# Exploring a nanobody interface on LolB

A phenylalanine in a loop of LolB, an outer-membrane lipoprotein from Pseudomonadota, offered its aromatic ring to the starting nanobody. Beside it lay strands bearing both hydrophobic and charged residues, and a short nonpolar stretch of helix. All structures and binding effects here were calculated, and experiments would be needed to confirm them.

Target sequence: MIRTILGWALALAILSGCASAPQFPARPPAAQIEQFAFSGRIAVRQGEVRHNARVDWRHATGRDEILLTTPFGQGVAELTRDASGARLVLADQRRFVADDWSTLAQQVFGFPLPLGTSARWLLGDVADTEGWRVTIVERESAAVDALPTVFELERDDIAVRLKIDEWIEVK

Starting nanobody: EVQLVESGGGLVQPGGSLRLSCAASGGTSSFGDMGWFRQAPGKEREFVAAIVRLLGTTAYADSVKGRFTISADNSKNTAYLQMNSLKPEDTAVYYCAKGNDDDGIDWGQGTLVTVSS

A model of the two together, with the target as the first chain:
Amino acid sequence: MIRTILGWALALAILSGCASAPQFPARPPAAQIEQFAFSGRIAVRQGEVRHNARVDWRHATGRDEILLTTPFGQGVAELTRDASGARLVLADQRRFVADDWSTLAQQVFGFPLPLGTSARWLLGDVADTEGWRVTIVERESAAVDALPTVFELERDDIAVRLKIDEWIEVK
Amino acid sequence: EVQLVESGGGLVQPGGSLRLSCAASGGTSSFGDMGWFRQAPGKEREFVAAIVRLLGTTAYADSVKGRFTISADNSKNTAYLQMNSLKPEDTAVYYCAKGNDDDGIDWGQGTLVTVSS
């Protein structure tokens, strides 16, 4: 009896170990992350108007590429930022250019969005939010290196919810 | 929850026109991103057109570009699909679609469009 009970406990321990999380290279600490990508969903509310999109974002220091698609899977916008400025190309081939993201966002969305600084917010660095209320609602897990996965941003009558479905290529 | 009601379907000859409407009601949101899908007998539901209000842009399936126009009237919480130069292959049940807060799609009940002699 005692040997049988011990045998089952050992087997359960082995099975639990085999079901451990996949082994990946450790991430850099958030302050040292220079590159990332993610796929996710964004909801924007302004008054009673709301908009939903899927977002794919690739970030490196000084460079961003953002693809927006409808909930129906149709690509509608590509945003890029680099040393020469910010650009938006719409599915109907209209193009917008500006020296920075805030100017571009004001032209296109009608409100300023500080996307350059917001890359740090996505990594959990919310020390300077430039007049936005930024709330980290969820993280990937309880792990020390877990990144945020749900954000709520508020300013004036604008509310933004971002849900990150998958962090990719975090370096 | 939001309800979507399509109207304007019917029988039309090839080369004819129809205008579909989709009225949104019962929800708390005003008009946002809306689209049209269609399903022909024995086929899967396929994308037709979408309007993205935040970006002021539209998207169309290749099969309808230049013939169909999506538009919206925010004051009536209504989206429209103007269908011109209709062909027999446009015969389908047309569904209005609206993106919801959970990255899902709210669907209407559909309106039948038949294009035949």

Residues were numbered sequentially along each chain, without an antibody numbering scheme. Every replacement was in the nanobody, in its binding loops CDR1, CDR2 and CDR3. Each variant was built on the incumbent, the best design so far, and compared with it.

## 1. Thr58Ala

Thr58, in CDR2, only grazed the target's Ala91. Replacing it with alanine left computed binding about level, and the starting design remained the incumbent.

Ala58 lay loosely beside target Ala91 and Asp92, while the binder's Asp101 lost its salt bridge to target Arg50. The threonine side chain apparently contributed little.

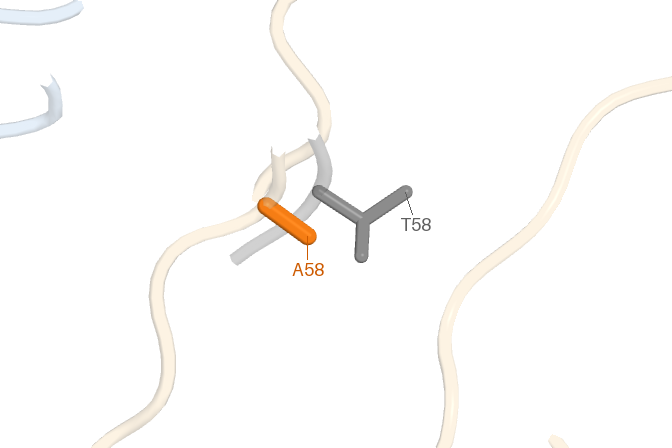
Thr58Ala, with the old side chain gray and the new one orange; target residues, blue in these close-ups, were too distant to draw. Dashes in these pictures mark polar contacts in a single prediction; the text counts only contacts that most of the models share.

## 2. Met34Arg

Met34 of CDR1 sat at the fringe of the target's loop phenylalanine, Phe72. With arginine there, computed binding hardly moved, and the replacement was set aside.

Arg34 brushed the ring just as lightly. Such marginal contact probably explained why a charge could stand in for a nonpolar side chain.

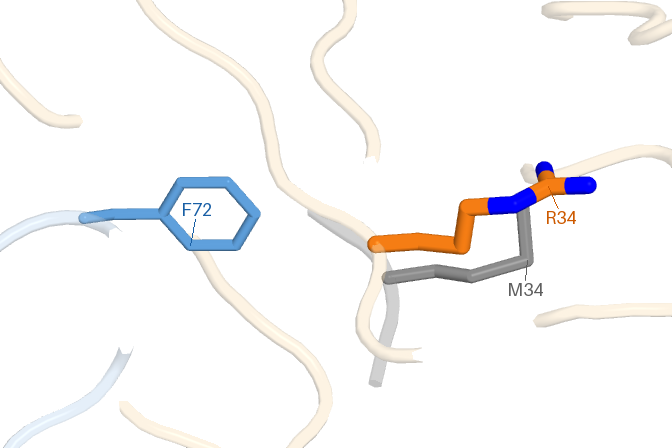
Met34Arg beside target Phe72.

## 3. Asp101Glu

Asp101 in CDR3 formed a salt bridge with the target's Arg50. Lengthening it to glutamate made no appreciable difference to computed binding, so the aspartate stayed.

Glu101 made the same bridge. The flexible arginine could presumably meet either acid.

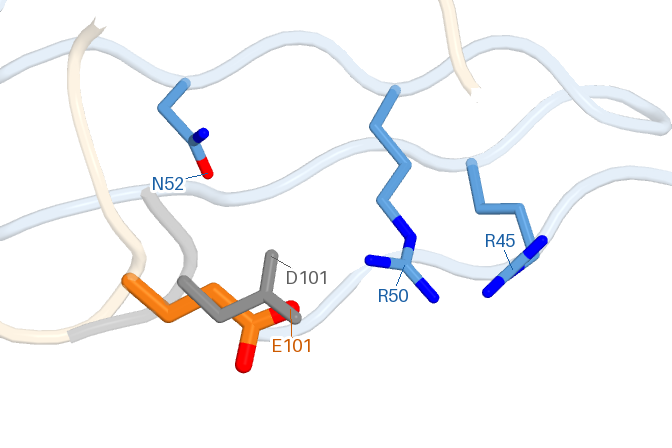
Asp101Glu with target Arg45, Arg50 and Asn52.

## 4. Gly32Pro and Leu54Arg

Gly32 in CDR1 skimmed target Arg50. Leu54 in CDR2 rested on target His51 and Phe109 and hydrogen-bonded to His51 through its backbone. Computed binding went down with the pair, and neither was kept.

The variant could not be placed reliably on LolB. Arginine may have been ill-suited to a largely nonpolar patch, or proline may have distorted CDR1, but the causes could not be separated.

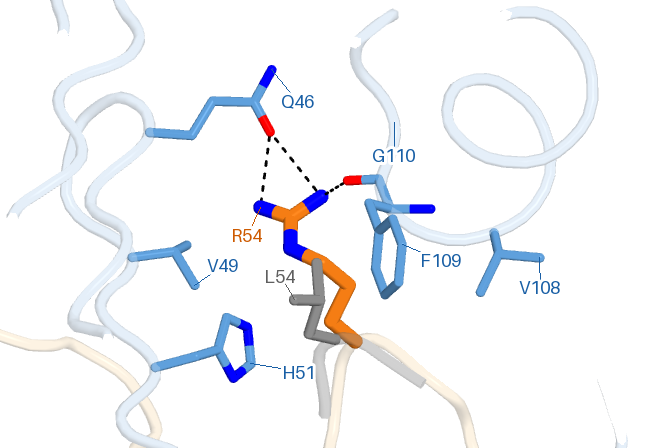
Leu54Arg with nearby target residues including His51, Val108 and Phe109.

## 5. Asp33Val and Gly56Asp

Asp33 in CDR1 hovered near target Arg50, His51, Asn52, Pro71 and Phe72 without engaging them firmly. Gly56 in CDR2 made a backbone hydrogen bond to target Arg94. Computed binding went up sharply, and this variant became the incumbent.

Val33 packed against target Thr70, Pro71 and Phe72, whereas Asp56 only edged toward Asp92 and Arg94. The binder's Leu55 left target Phe109 for Phe96 and Val108 and gained a backbone hydrogen bond to Arg94, while its Leu54 let go of His51. Trading a poorly paired charge for a hydrophobic group beside the Phe72 loop was a plausible source of the gain, though neither replacement was tested alone.

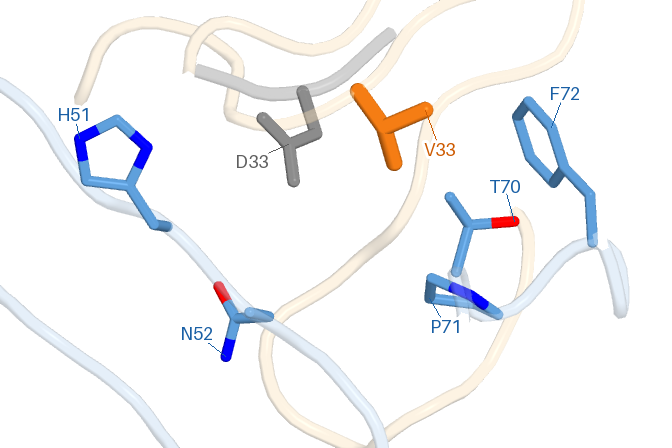
Asp33Val among target His51, Asn52, Thr70, Pro71 and Phe72.

## 6. Ala97Val

Ala97, at the base of CDR3, lay against the target's Phe72. Computed binding was essentially unchanged with valine, and the incumbent stood.

Val97 met the same ring, and the binder's Thr57 slipped off target Ala91. There seemed to be room for a slightly larger nonpolar group, but no reward for it.

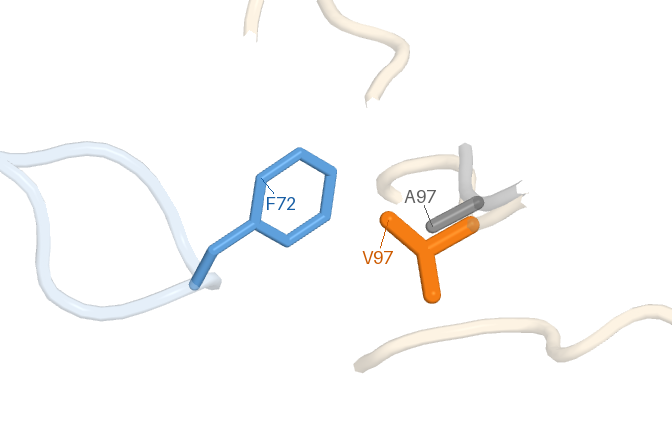
Ala97Val against target Phe72.

## 7. Leu54Ile, Gly99Trp and Asp101Ser

Leu54 packed on target Phe109. In CDR3, Gly99 lightly touched target Pro71 and Phe72, and Asp101 was now only loosely near Arg50 and Asn52. The replacements sent computed binding far down and were discarded.

Ile54 kept Phe109 and regained packing and a backbone hydrogen bond with target His51. Trp99 pressed on target Asn52, Ala53 and Pro71, while Ser101 merely brushed Asn52. These added contacts did not explain the decline. Strain from replacing glycine with a bulky ring was one possibility, and loss of the acid another.

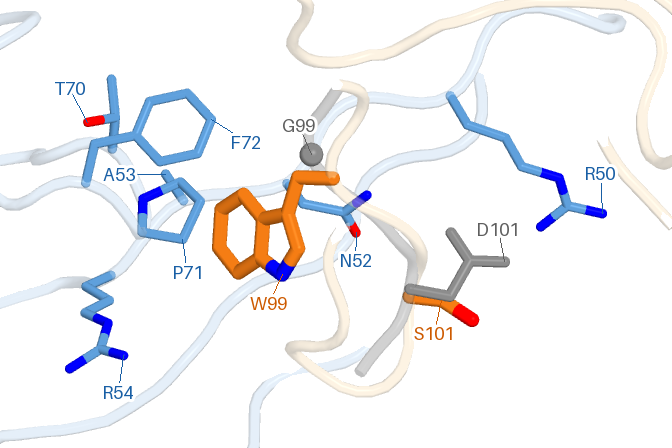
Gly99Trp and Asp101Ser near target Arg50, Asn52, Ala53 and Pro71.

## 8. Met34Ile, Asp103Trp and Gly104Met

Met34 grazed target Phe72. In CDR3, Asp103 lay against target Arg41 and formed a salt bridge with Arg54, and Gly104 skirted Pro71. Computed binding went down, leaving the incumbent in place.

Trp103 spread over target Arg41, Ile42, Ala43 and Arg161 and hydrogen-bonded to the Ile42 backbone. Ile34 stayed peripheral, and Met104 found no lasting partner. The broader contact may not have repaid the lost salt bridge, although CDR2 also shifted, with the binder's Arg53 leaving target Val49 and His51.

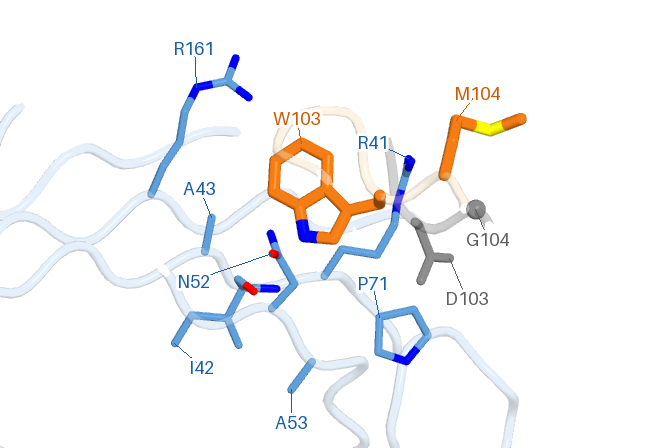
Asp103Trp and Gly104Met with target residues including Arg41, Ile42, Pro71 and Arg161.

## 9. Val33Ala and Arg53Tyr

Val33 sat on target Thr70, Pro71 and Phe72, and Arg53 of CDR2 lay along target Val49 and His51. A steep drop in computed binding followed, so both original residues were retained.

Ala33 reached the same partners with less nonpolar surface, and Tyr53 scarcely met His51. The binder's Leu54 and Leu55 also rearranged, the latter leaving target Phe96 and Val108 for Phe109. Thinner packing at position 33 or an awkward ring at 53 could have been responsible.

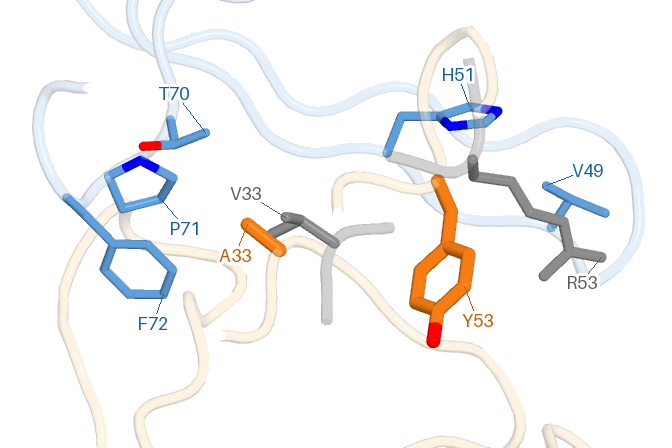
Val33Ala and Arg53Tyr with target Val49, His51, Thr70, Pro71 and Phe72.

## 10. Asp101Pro and Ile105Leu

Asp101 was in glancing contact with target Arg50 and Asn52, while Ile105 of CDR3 packed on Pro71 and Phe72. Computed binding went down heavily, and the pair was rejected.

Leu105 kept the isoleucine's partners, Pro101 only brushed Asn52, and the binder's Leu55 lost target Val108. Such modest contact changes did not account for the drop. Proline may have constrained CDR3 while removing an acid from a basic neighborhood.

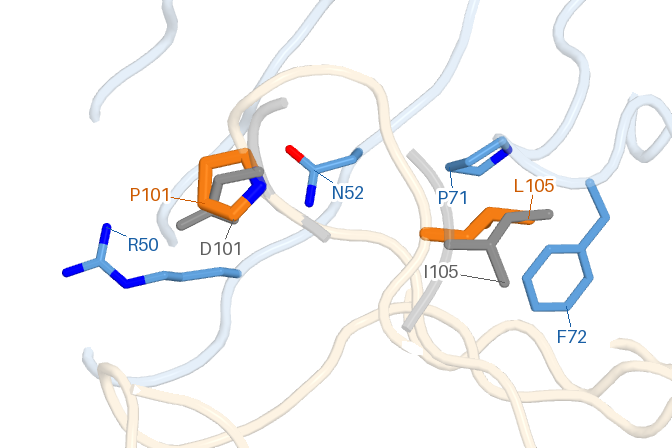
Asp101Pro and Ile105Leu with target Arg50, Asn52, Pro71 and Phe72.

## 11. Val52Ile, Arg53Asn and Gly99Ile

In CDR2, Val52 rested on target Val76 and Arg53 on Val49 and His51. Gly99 lay at the edge of target Pro71 and Phe72. The incumbent stayed, as computed binding went down by a wide margin.

Ile52 added target Thr70, and Asn53 hydrogen-bonded to His51 and the Arg50 backbone. Ile99 packed on Pro71 and Phe72, but the binder's Val33 and Ile105 both lost Pro71. As with tryptophan earlier, a large side chain at 99 may have crowded this loop, though neither case isolated it.

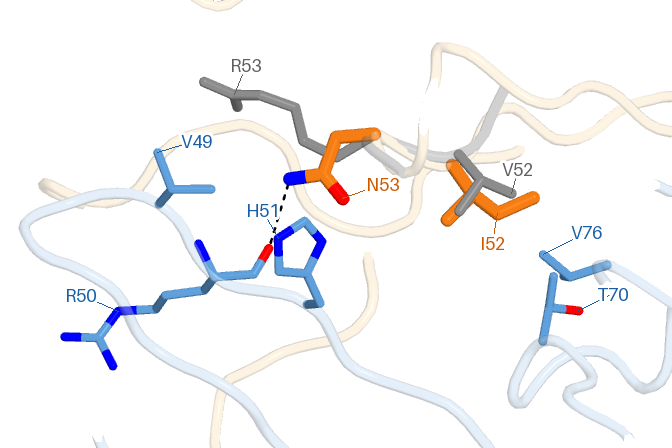
Val52Ile and Arg53Asn with target Val49, Arg50, His51, Thr70 and Val76.

## 12. Gly35Arg, Ala97Asp and Gly104Pro

Gly35 of CDR1 lightly touched target Phe72, Ala97 packed against it, and Gly104 grazed Pro71. Computed binding went down severely, and nothing was carried forward.

No dependable pose emerged. Charges close to the aromatic ring were likely costly, especially at 97, which had accepted nonpolar valine. Proline could also have disturbed the CDR3 backbone.

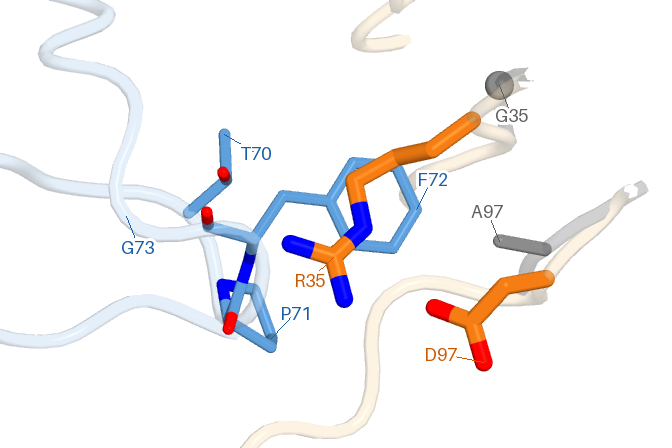
Gly35Arg and Ala97Asp laid onto the earlier design's pose, near target Thr70, Pro71, Phe72 and Gly73.

## 13. Met34Trp, Asp56Trp and Thr58Tyr

All these positions were peripheral: Met34 by target Phe72, Asp56 by Asp92 and Arg94, and Thr58 by Ala91 and Asp92. With the aromatic residues, computed binding went down, and they were not adopted.

Trp34 and Tyr58 remained marginal, and Trp56 bonded to Arg94 through its backbone. The binder's Leu55 lost target Phe96 and its Thr57 lost Val76, although its Leu54 gained His51. The rings seemed to unsettle CDR2 without finding packing of their own.

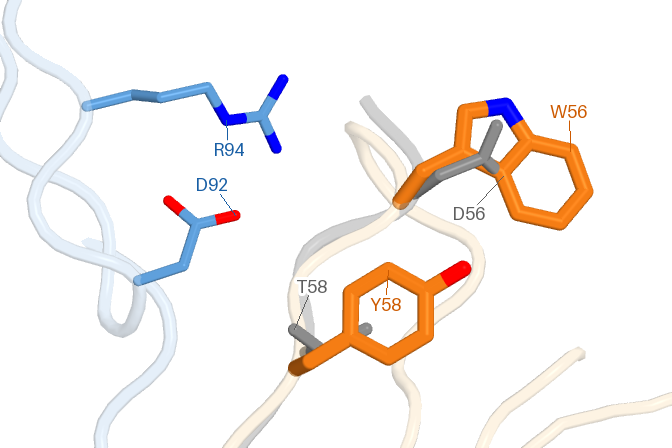
Asp56Trp and Thr58Tyr near target Asp92 and Arg94.

## 14. Phe31Val, Leu54Phe and Thr57Glu

Phe31 in CDR1 skimmed target Arg50. In CDR2, Leu54 packed on target Phe109, and Thr57 on Val76 and Ala91. The combination brought computed binding down and was dropped.

Val31 stayed marginal, and Phe54 contacted target His51 and Phe109. Glu57 hydrogen-bonded to the backbone of target Ala91 and Asp92, but brought its negative charge close to that of Asp92. Repulsion may have contributed, as may the loss of packing between binder Arg53 and target His51, and between binder Leu55 and target Phe96.

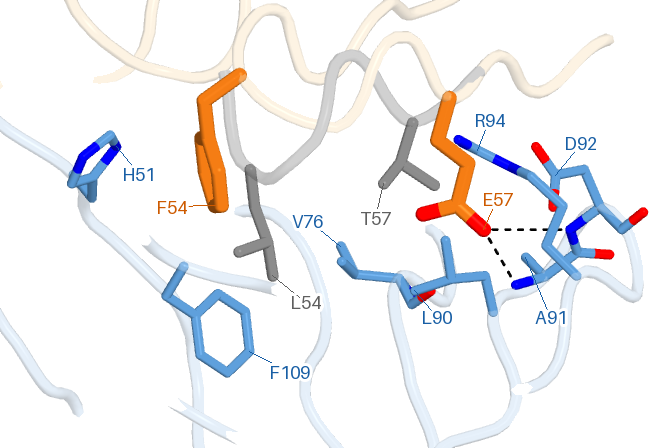
Leu54Phe and Thr57Glu with target residues including His51, Ala91, Asp92 and Phe109.

## 15. Ser30Lys, Met34Arg and Thr58Ala

Ser30 in CDR1 hydrogen-bonded to the backbone of target Glu48. Met34 was still barely in reach of target Phe72, as was Thr58 of Ala91 and Asp92. Computed binding went up, and all the replacements passed into the new incumbent.

Lys30 formed a salt bridge with Glu48, packed along Glu48 and Val49, and paired its backbone with those of Glu48 and Arg50. Arg34 and Ala58 remained peripheral. The binder's Val33 moved from target Pro71 and Phe72 to His51, and its Arg53 left Val49. Lysine was the likeliest contributor, since the other replacements had each been neutral, albeit in the starting design.

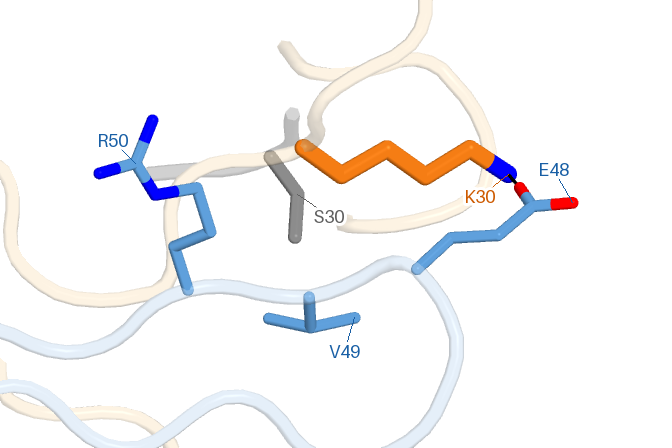
Ser30Lys beside target Glu48, Val49 and Arg50.

## 16. Arg53Ser

Arg53 by now made only faint contact with target His51. Shortening it to serine raised computed binding, and the variant became the incumbent.

Ser53 touched His51 just as faintly, but the neighboring Leu54 recovered its backbone hydrogen bond to that histidine. Removing a long, underused side chain may have let CDR2 settle. Tyrosine and asparagine, both larger than serine, had appeared here only alongside other replacements, so no general size rule followed.

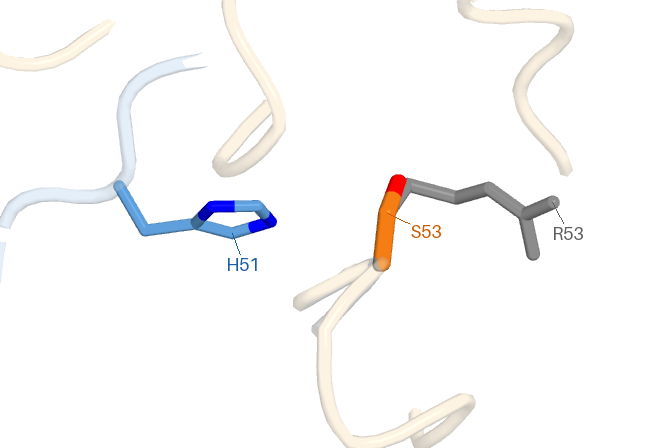
Arg53Ser next to target His51.

## The resulting design

The best design overall carried Ser30Lys, Asp33Val, Met34Arg, Arg53Ser, Gly56Asp and Thr58Ala. Its computed binding was far above that of the start, and its interface was modelled with confidence.

Final nanobody: EVQLVESGGGLVQPGGSLRLSCAASGGTSKFGVRGWFRQAPGKEREFVAAIVSLLDTAAYADSVKGRFTISADNSKNTAYLQMNSLKPEDTAVYYCAKGNDDDGIDWGQGTLVTVSS

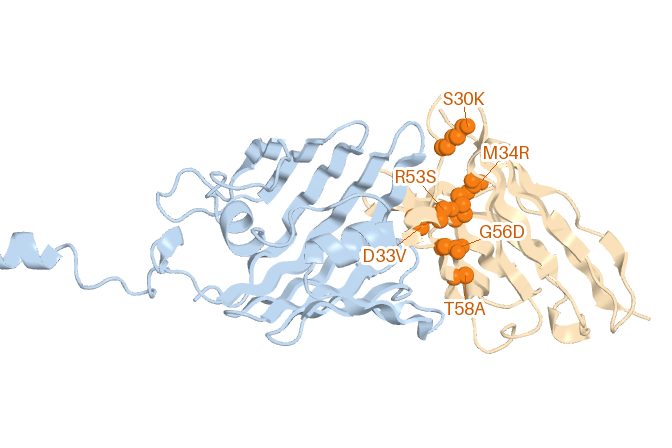
The final complex, with LolB pale blue, the nanobody pale orange and side chains that differ from the start as orange spheres.

## What LolB wanted from a binder

The predictions favored a nonpolar surround for target Phe72, supplied by the binder's Phe37, Ala50, Ala97 and Ile105. They favored aliphatic side chains in CDR2 as well: Val52 on target Val76, Leu54 on His51, Phe109 and Phe111, and Leu55 on Leu90 and Phe109. Binder position 33 fared best with valine, which ended against target His51.

Around this core, the favored design matched charges, pairing binder Lys30, Asp101 and Asp103 with target Glu48, Arg50 and Arg54, respectively. Backbone hydrogen bonds tied CDR1 to target Glu48 and Arg50, and CDR2 to His51 and Arg94. The binder's neutral Thr57 hydrogen-bonded to target Asp92, and a small serine was preferred over arginine at binder position 53.

The predictions argued against charges at binder positions 35, 54 and 97, an acid at 57, prolines in the loops, bulk in place of Gly99 or Gly104, and large rings at the rim. These cautions all came from combined replacements and remained inferences. Extra contacts often accompanied lower computed binding, so complementary chemistry and undisturbed loops appeared to matter more than added size.